The target was ribosome-binding factor A from Fibrobacterota.

Target sequence: MPSEHFHIERLRELLQREIGLVISQELRDPRIPPVVTITRVKLAQDTRNATVFVSIYGDDQVKNDAIAALNKAASFIQCTVAGRITVKHFPHLYFKLDNSLEHSQHINELLKEIQDDLE

Starting minibinder sequence: SAQLEKNKVILAMLLIQIEQAYRLSPYSPAIQQRAIDQARRQVRKMGNKDLQRVLEKHVRRIAREGREALQ

In silico complex, binder last:
Amino acid sequence: MPSEHFHIERLRELLQREIGLVISQELRDPRIPPVVTITRVKLAQDTRNATVFVSIYGDDQVKNDAIAALNKAASFIQCTVAGRITVKHFPHLYFKLDNSLEHSQHINELLKEIQDDLE
Amino acid sequence: SAQLEKNKVILAMLLIQIEQAYRLSPYSPAIQQRAIDQARRQVRKMGNKDLQRVLEKHVRRIAREGREALQ
Repeated sequence: MPSEHFHIERLRELLQREIGLVISQELRDPRIPPVVTITRVKLAQDTRNATVFVSIYGDDQVKNDAIAALNKAASFIQCTVAGRITVKHFPHLYFKLDNSLEHSQHINELLKEIQDDLE
Repeated sequence: SAQLEKNKVILAMLLIQIEQAYRLSPYSPAIQQRAIDQARRQVRKMGNKDLQRVLEKHVRRIAREGREALQ
């Protein structure tokens, strides 16, 4: 049997993938912008709760409205993903804004590459 | 221009979404393709052919890197 740590890591990755798909394909709330990036999933040790960190482009109102819409949809997202994966206990989902992506080394490297490609 | 700078940030975020599709779904071409198609739709709305060209360059890079990671 794989270790408990290995199972939690796989569940975290699976959640990030499936939640991302539901957000992009199944939600119709106009407050949710077309580009919502999940930066990480923090899964509680007992796997009953998960915090989903998302990066959203826009001003504070756009970001706060999107987070409110995602949390309003949390039960729908939970139910939809639960029908797609096999887990003993699907966690309750809480969405939080993550502003760290806009300051990350990776996005800055991409922005530089994009600029270089345009020149 | 201010619009171009915003569009470059949006493009970078779309590329990160494509990278995530390859990392999280390495054996699902359908999921990978959906992320690419979404990025293409968003970049076409920008009305800038140079950004479309840059998107396609990075899509090829990400796909190549994704194939290499499976070996």

Every structure and effect described here came from a computed prediction rather than a measurement.

## Step 1: Positions 14 and 34

Relative to the starting design, the first parent, L to P at position 14 with R to S at position 34 made a far poorer predicted binder. The binder's P14 still lay against target V35, but S34 lost the arginine's contact with target Q25, and the binder shifted. Proline lacks the backbone NH that a helix needs, so it may have disturbed the first helix, though neither edit was tested alone.

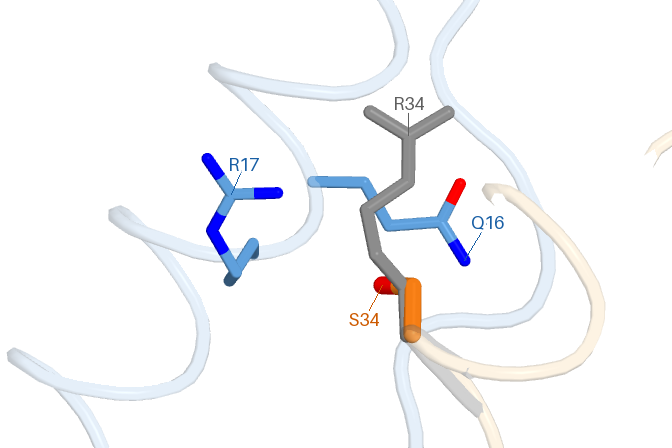
R to S at position 34 near target Q16 and R17, with the old binder laid onto the new pose; the old side chain is gray, the new one orange and target residues blue. These views use one predicted model apiece and draw its polar contacts as dashes; the discussion ignores those that don't recur across predictions.

## Step 2: Position 20

Q to F at position 20 weakened predicted binding. The binder's Q20, in the first helix, had made a hydrogen bond to the backbone of I38 in a target strand. Phenylalanine rested against target T37 instead, and that packing apparently could not replace the bond.

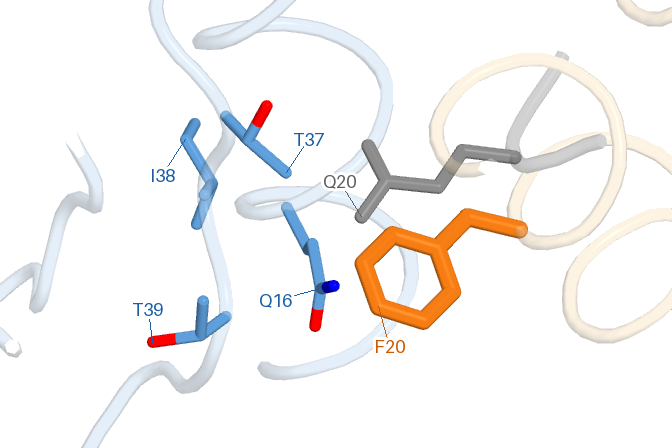
Q to F at position 20, with target Q16, T37, I38 and T39.

## Step 3: Position 6

With K to M at position 6, the modelled interface bound about the same. Both side chains packed against target Y57 from early in the first helix, suggesting that the aromatic ring needed a long carbon chain beside it more than a positive charge. The parent kept its lysine.

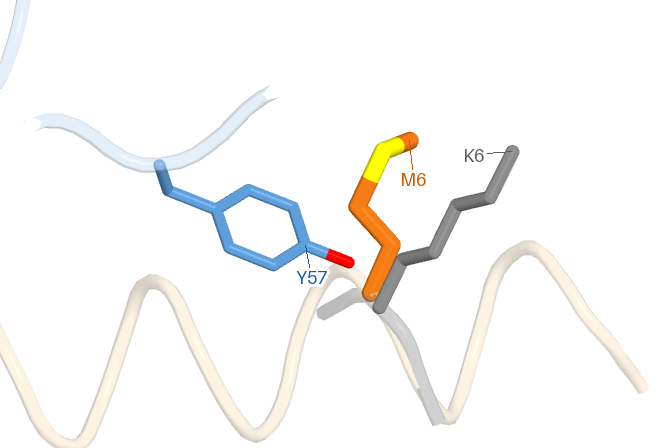
K to M at position 6, beside target Y57.

## Step 4: Position 34

After R to F at position 34, predicted engagement with the target intensified. This second-helix position stayed against target Q25, and the binder's Q17 gained a contact with target V35. An uncharged, hydrophobic side chain may have suited this target helix, which also presented L21. The variant became the parent.

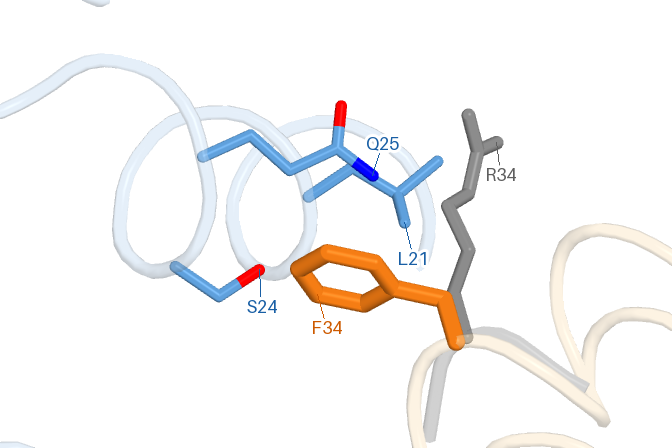
R to F at position 34, with target L21, S24 and Q25.

## Step 5: Positions 17 and 20

With Q to N at both positions 17 and 20, the binder's predicted grip loosened. Each edit kept an amide but shortened its reach by one carbon. The binder's N17 hydrogen-bonded to target T37 in place of the V36 backbone, while its N20 lost the bond to target I38. Some packing on target I56 and Y57 also went. This pair alone could not show which edit was costly.

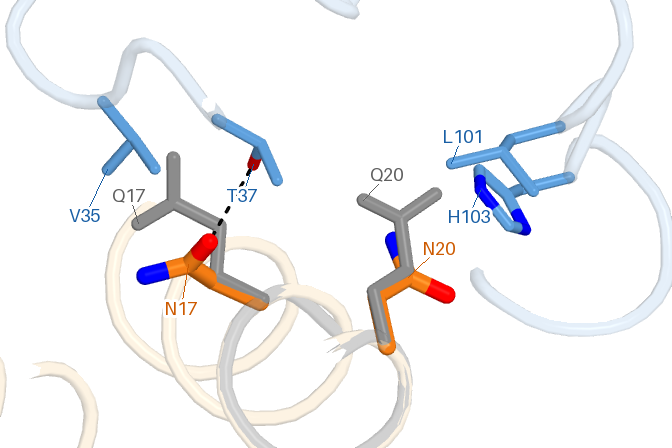
Q to N at positions 17 and 20 near target V35, T37, L101 and H103, with the old binder laid onto the new pose.

## Step 6: Position 19

For predicted binding, E to N at position 19 was harmful. The binder's E19 had reached from the first helix to pack against target H106 and hydrogen-bond to it. The shorter, neutral asparagine found no stable partner, and the binder's Q20 also lost its backbone bond. Glutamate's length and carboxylate probably suited the histidine better.

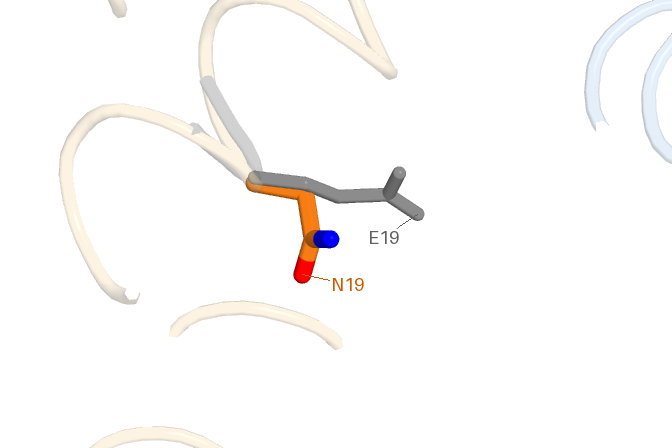
E to N at position 19, with the old binder laid onto the new pose.

## Step 7: Positions 20 and 52

Relative to the parent, Q to N at position 20 with Q to E at position 52 made a poorer predicted binder. Position 52, in the third helix, had no lasting contact in either form. The bond from position 20 to target I38 disappeared again, and the binder moved, taking its K6, V9 and I10 off target Y57.

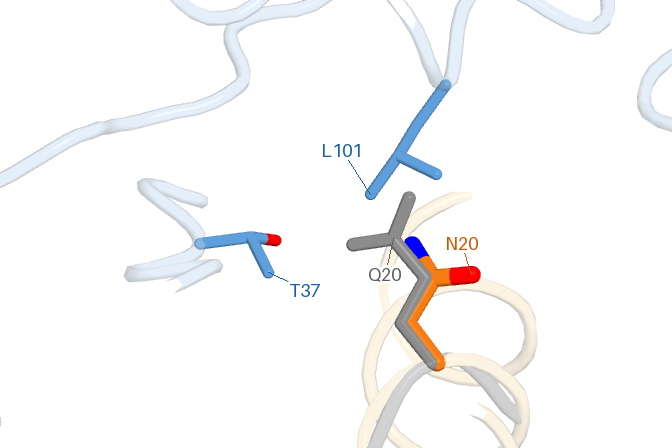
Q to N at position 20 near target T37 and L101, with the old binder laid onto the new pose.

## Step 8: Position 20

On its own, Q to N at position 20 weakened predicted binding. Asparagine only grazed target T37 and I38, without glutamine's backbone bond. The edit shared by steps 5 and 7 was therefore enough to cause a loss, probably because its amide fell short of the strand.

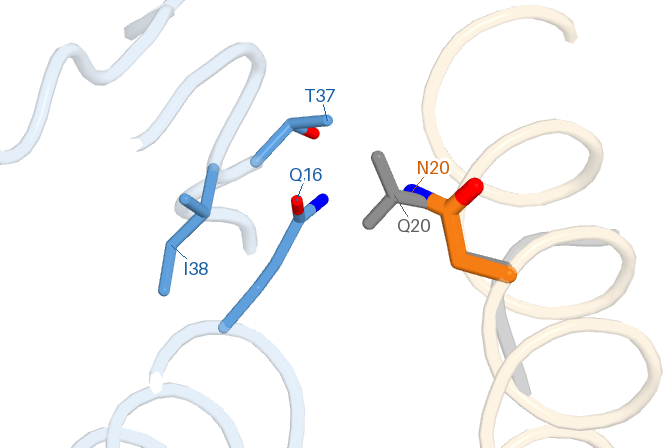
Q to N at position 20, with target Q16, T37 and I38.

## Step 9: Positions 25 and 34

With S to A at position 25 and F to I at position 34, the modelled interface bound better. Position 25, in a binder loop, only brushed target R17 before and after. The binder's I34 kept the contact with target Q25 and added one with L21. That hydrophobic pairing was a plausible source of the gain, but the edits were never separated. Both were carried forward in the new parent.

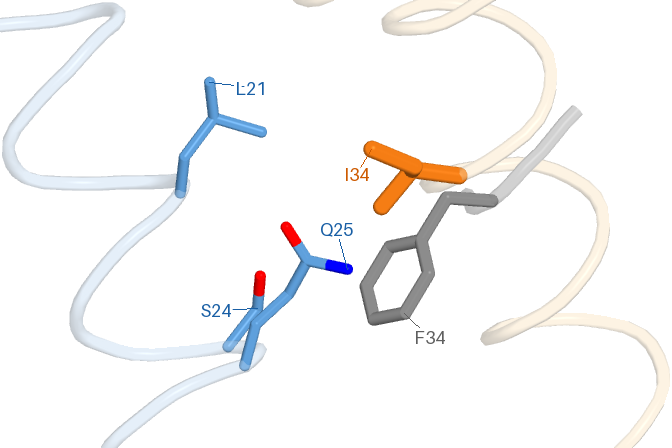
F to I at position 34, with target L21, S24 and Q25.

## Step 10: Position 20

When Q to N at position 20 was made in this parent, predicted engagement faded sharply. The backbone bond to target I38 gave way to glancing contacts with target Q16, T37 and I38. The edits at positions 25 and 34 had not made glutamine dispensable, although the contacts did not explain why the penalty grew.

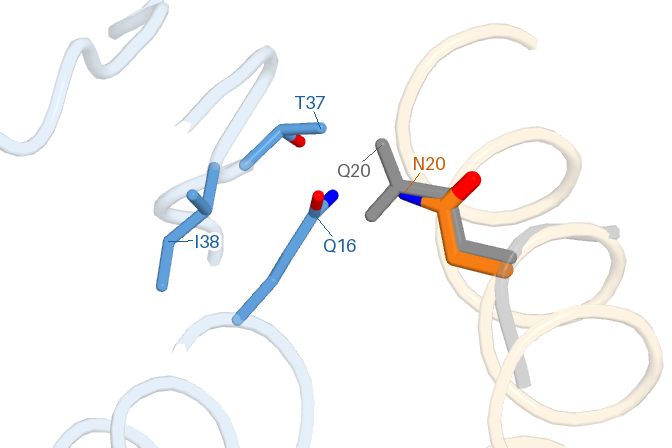
Q to N at position 20, beside target Q16, T37 and I38.

## Step 11: Positions 10 and 14

With I to L at position 10 and L to K at position 14, the predicted grip loosened greatly. In the parent, these first-helix residues had packed against target Y57 and V35, respectively. The binder's L10 lost its contact, and its K14 hardly reached the valine. Altered branching, a charge beside a nonpolar patch, or both could have been responsible.

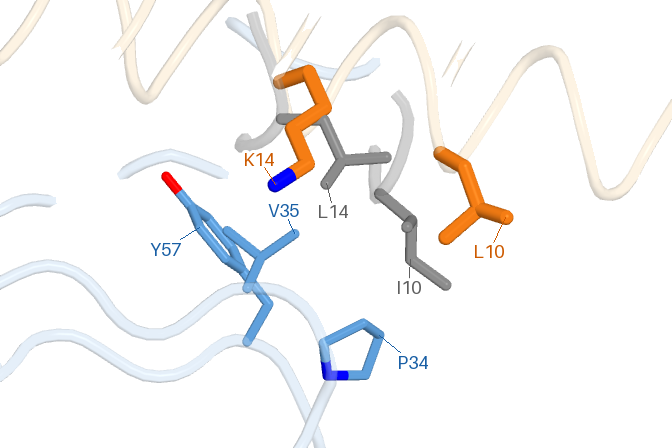
I to L at position 10 and L to K at position 14, with target P34, V35 and Y57.

## Step 12: Position 54

For predicted binding, V to K at position 54 was very harmful. From the third helix, the binder's V54 had nestled against target I114, D117 and L118. Lysine formed a salt bridge with target D117 but lost L118, while the binder's K57 lost its packing and H58 its hydrogen bond with that aspartate. The new charge pair seemingly cost more in existing contacts than it supplied.

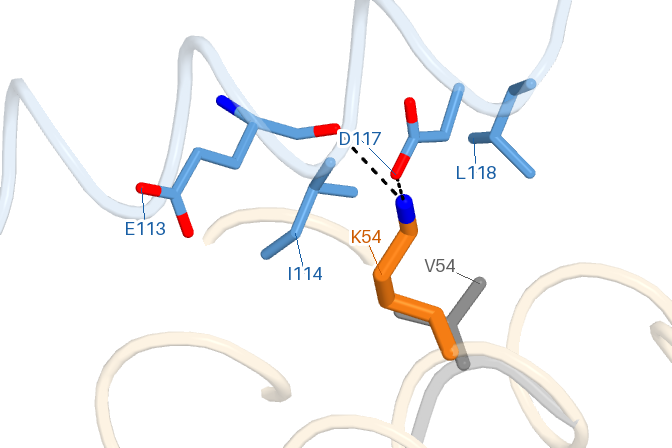
V to K at position 54, with target E113, I114, D117 and L118.

## Step 13: Positions 6 and 20

Relative to the parent, K to E at position 6 with Q to H at position 20 made a far poorer predicted binder. The binder's E6 left target Y57, and its H20 lay against target T39 and L101 without bonding to I38. The binder also shifted, and its Q17 released the backbone of target V36. Losing both backbone bonds probably contributed, though each edit's share was unknown.

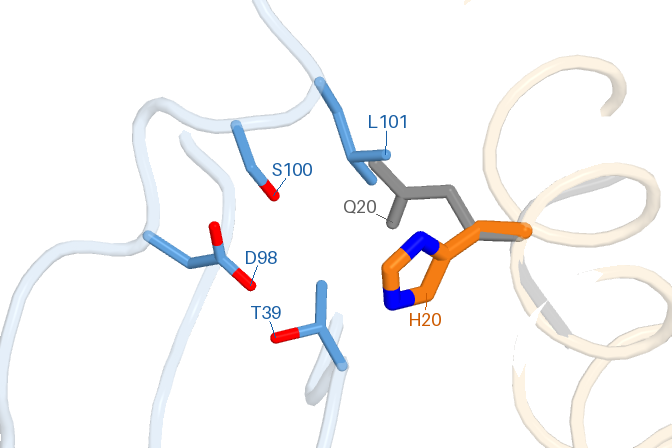
Q to H at position 20 near target T39, D98, S100 and L101, with the old binder laid onto the new pose.

## Step 14: Position 17

Q to N at position 17 strengthened predicted binding. The binder's N17 kept the hydrogen bond to the backbone of target V36 and added both a hydrogen bond and packing with target T37. The shorter amide apparently fitted this spot more closely, which suggested that the loss in step 5, on an earlier parent, came from position 20. This variant became the parent.

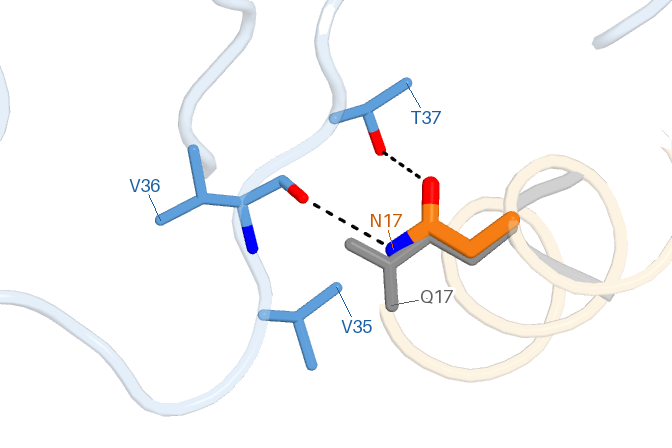
Q to N at position 17, with target V35, V36 and T37.

## Step 15: Position 38

With Q to H at position 38, the modelled interface bound far worse. Histidine kept the second helix's hydrogen bond to the backbone of target P34 and added packing against target S24, so the local contacts did not explain the result. Farther away, the binder's K6, A12 and M13 lost contacts with target Y57, I107 and I56, respectively, hinting that the ring was accommodated at the first helix's expense.

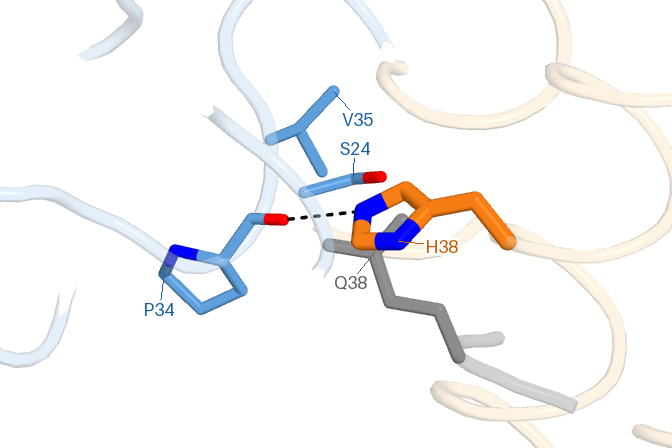
Q to H at position 38, with target S24, P34 and V35.

## Step 16: Position 16

After I to A at position 16, predicted engagement faded sharply. The binder's I16, in the first helix, had sat among target L101, H106, I107 and L110. Alanine's single methyl group only skimmed this largely hydrophobic patch and probably left it underfilled. Next door, the binder's N17 lost both of its hydrogen bonds.

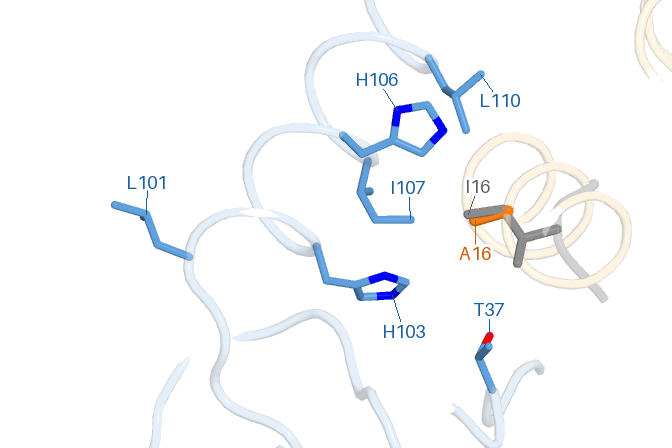
I to A at position 16, with target T37, L101, H103, H106, I107 and L110.

## Step 17: Position 6

With K to S at position 6, the predicted grip loosened greatly. Serine did not reach target Y57, and farther along the helix the binder's I16 lost target L101 and H106. Since methionine had been tolerated in step 3, the missing length was a likelier cause than the missing charge.

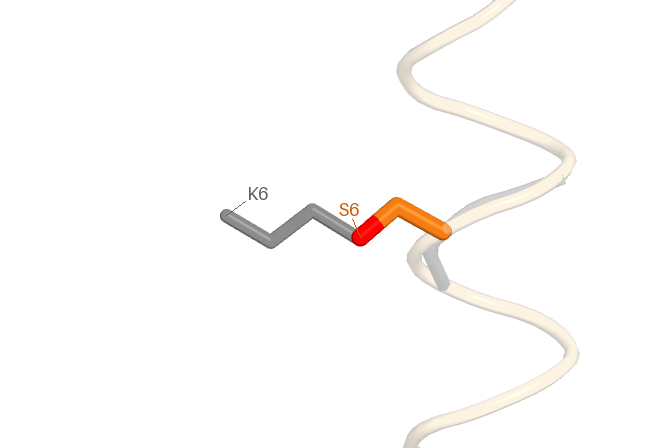
K to S at position 6, with the old binder laid onto the new pose.

## Step 18: Positions 13 and 34

For predicted binding, M to K at position 13 with I to K at position 34 was very harmful. The binder's M13 had packed against target V35, I56 and Y57, and its I34 against target L21 and Q25. Neither lysine held a contact. Burying a charge against nonpolar groups is costly, which could explain both losses, but the pair did not reveal which mattered more.

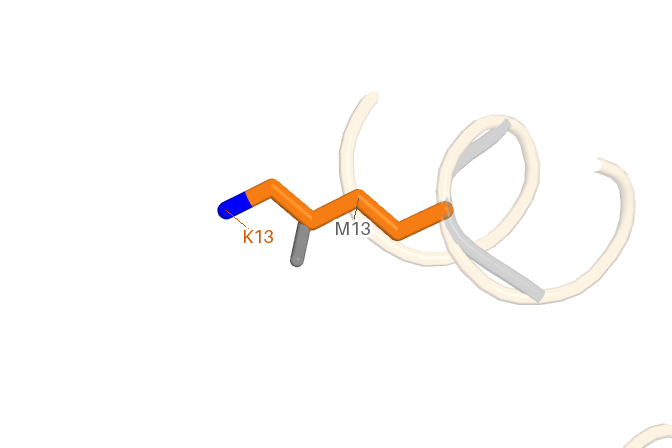
M to K at position 13, with the old binder laid onto the new pose.

## Step 19: Position 16

Relative to the parent, I to F at position 16 made a poorer predicted binder. Phenylalanine kept target H106 and I107 and reached T37, but gave up L101 and L110. The penalty was smaller than alanine's, suggesting that hydrophobic bulk helped here but a flat ring fitted less well than branched isoleucine.

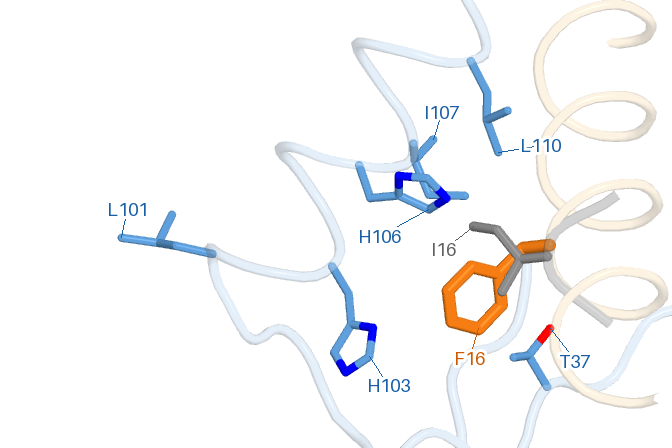
I to F at position 16, with target T37, L101, H103, H106, I107 and L110.

## What the predictions favored

The best design was the parent established in step 14, predicted to bind far better than the start. It carried Q to N at position 17, S to A at position 25 and, by way of phenylalanine, R to I at position 34.

Final sequence: SAQLEKNKVILAMLLINIEQAYRLAPYSPAIQQIAIDQARRQVRKMGNKDLQRVLEKHVRRIAREGREALQ

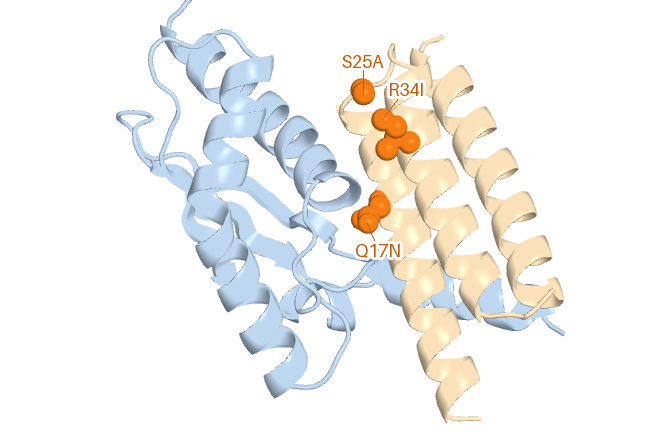
The final complex, with the target pale blue, the binder pale orange and the side chains that differ from the start as orange spheres.

The predictions favored a first helix with closely fitted nonpolar side chains: the binder's I10, M13 and L14 against the target patch formed by V35, I56 and Y57, and its I16 among target L101, H106, I107 and L110. Position 6 called for a long side chain, lysine or methionine, beside target Y57. Polar residues on this helix did best with the appropriate reach: asparagine at 17 for target V36 and T37, glutamate at 19 for target H106, and glutamine at 20 for the backbone of target I38.

On the second helix, the predictions favored a hydrophobic residue at 34 near target L21 and Q25, with isoleucine ranking best in the company of alanine at 25, and they preferred glutamine to histidine at 38. On the third, they favored valine at 54 against target I114 and L118, leaving the polar bonds to the side chain of target D117 to the binder's K57 and H58.

They argued against shortening positions 6, 16, 19 or 20, placing rings at 16, 20 or 38, and trading the packing at 54 for a salt bridge. Proline at 14 and lysine at 13, 14 or 34 also looked unfavorable, although that evidence came only from paired edits.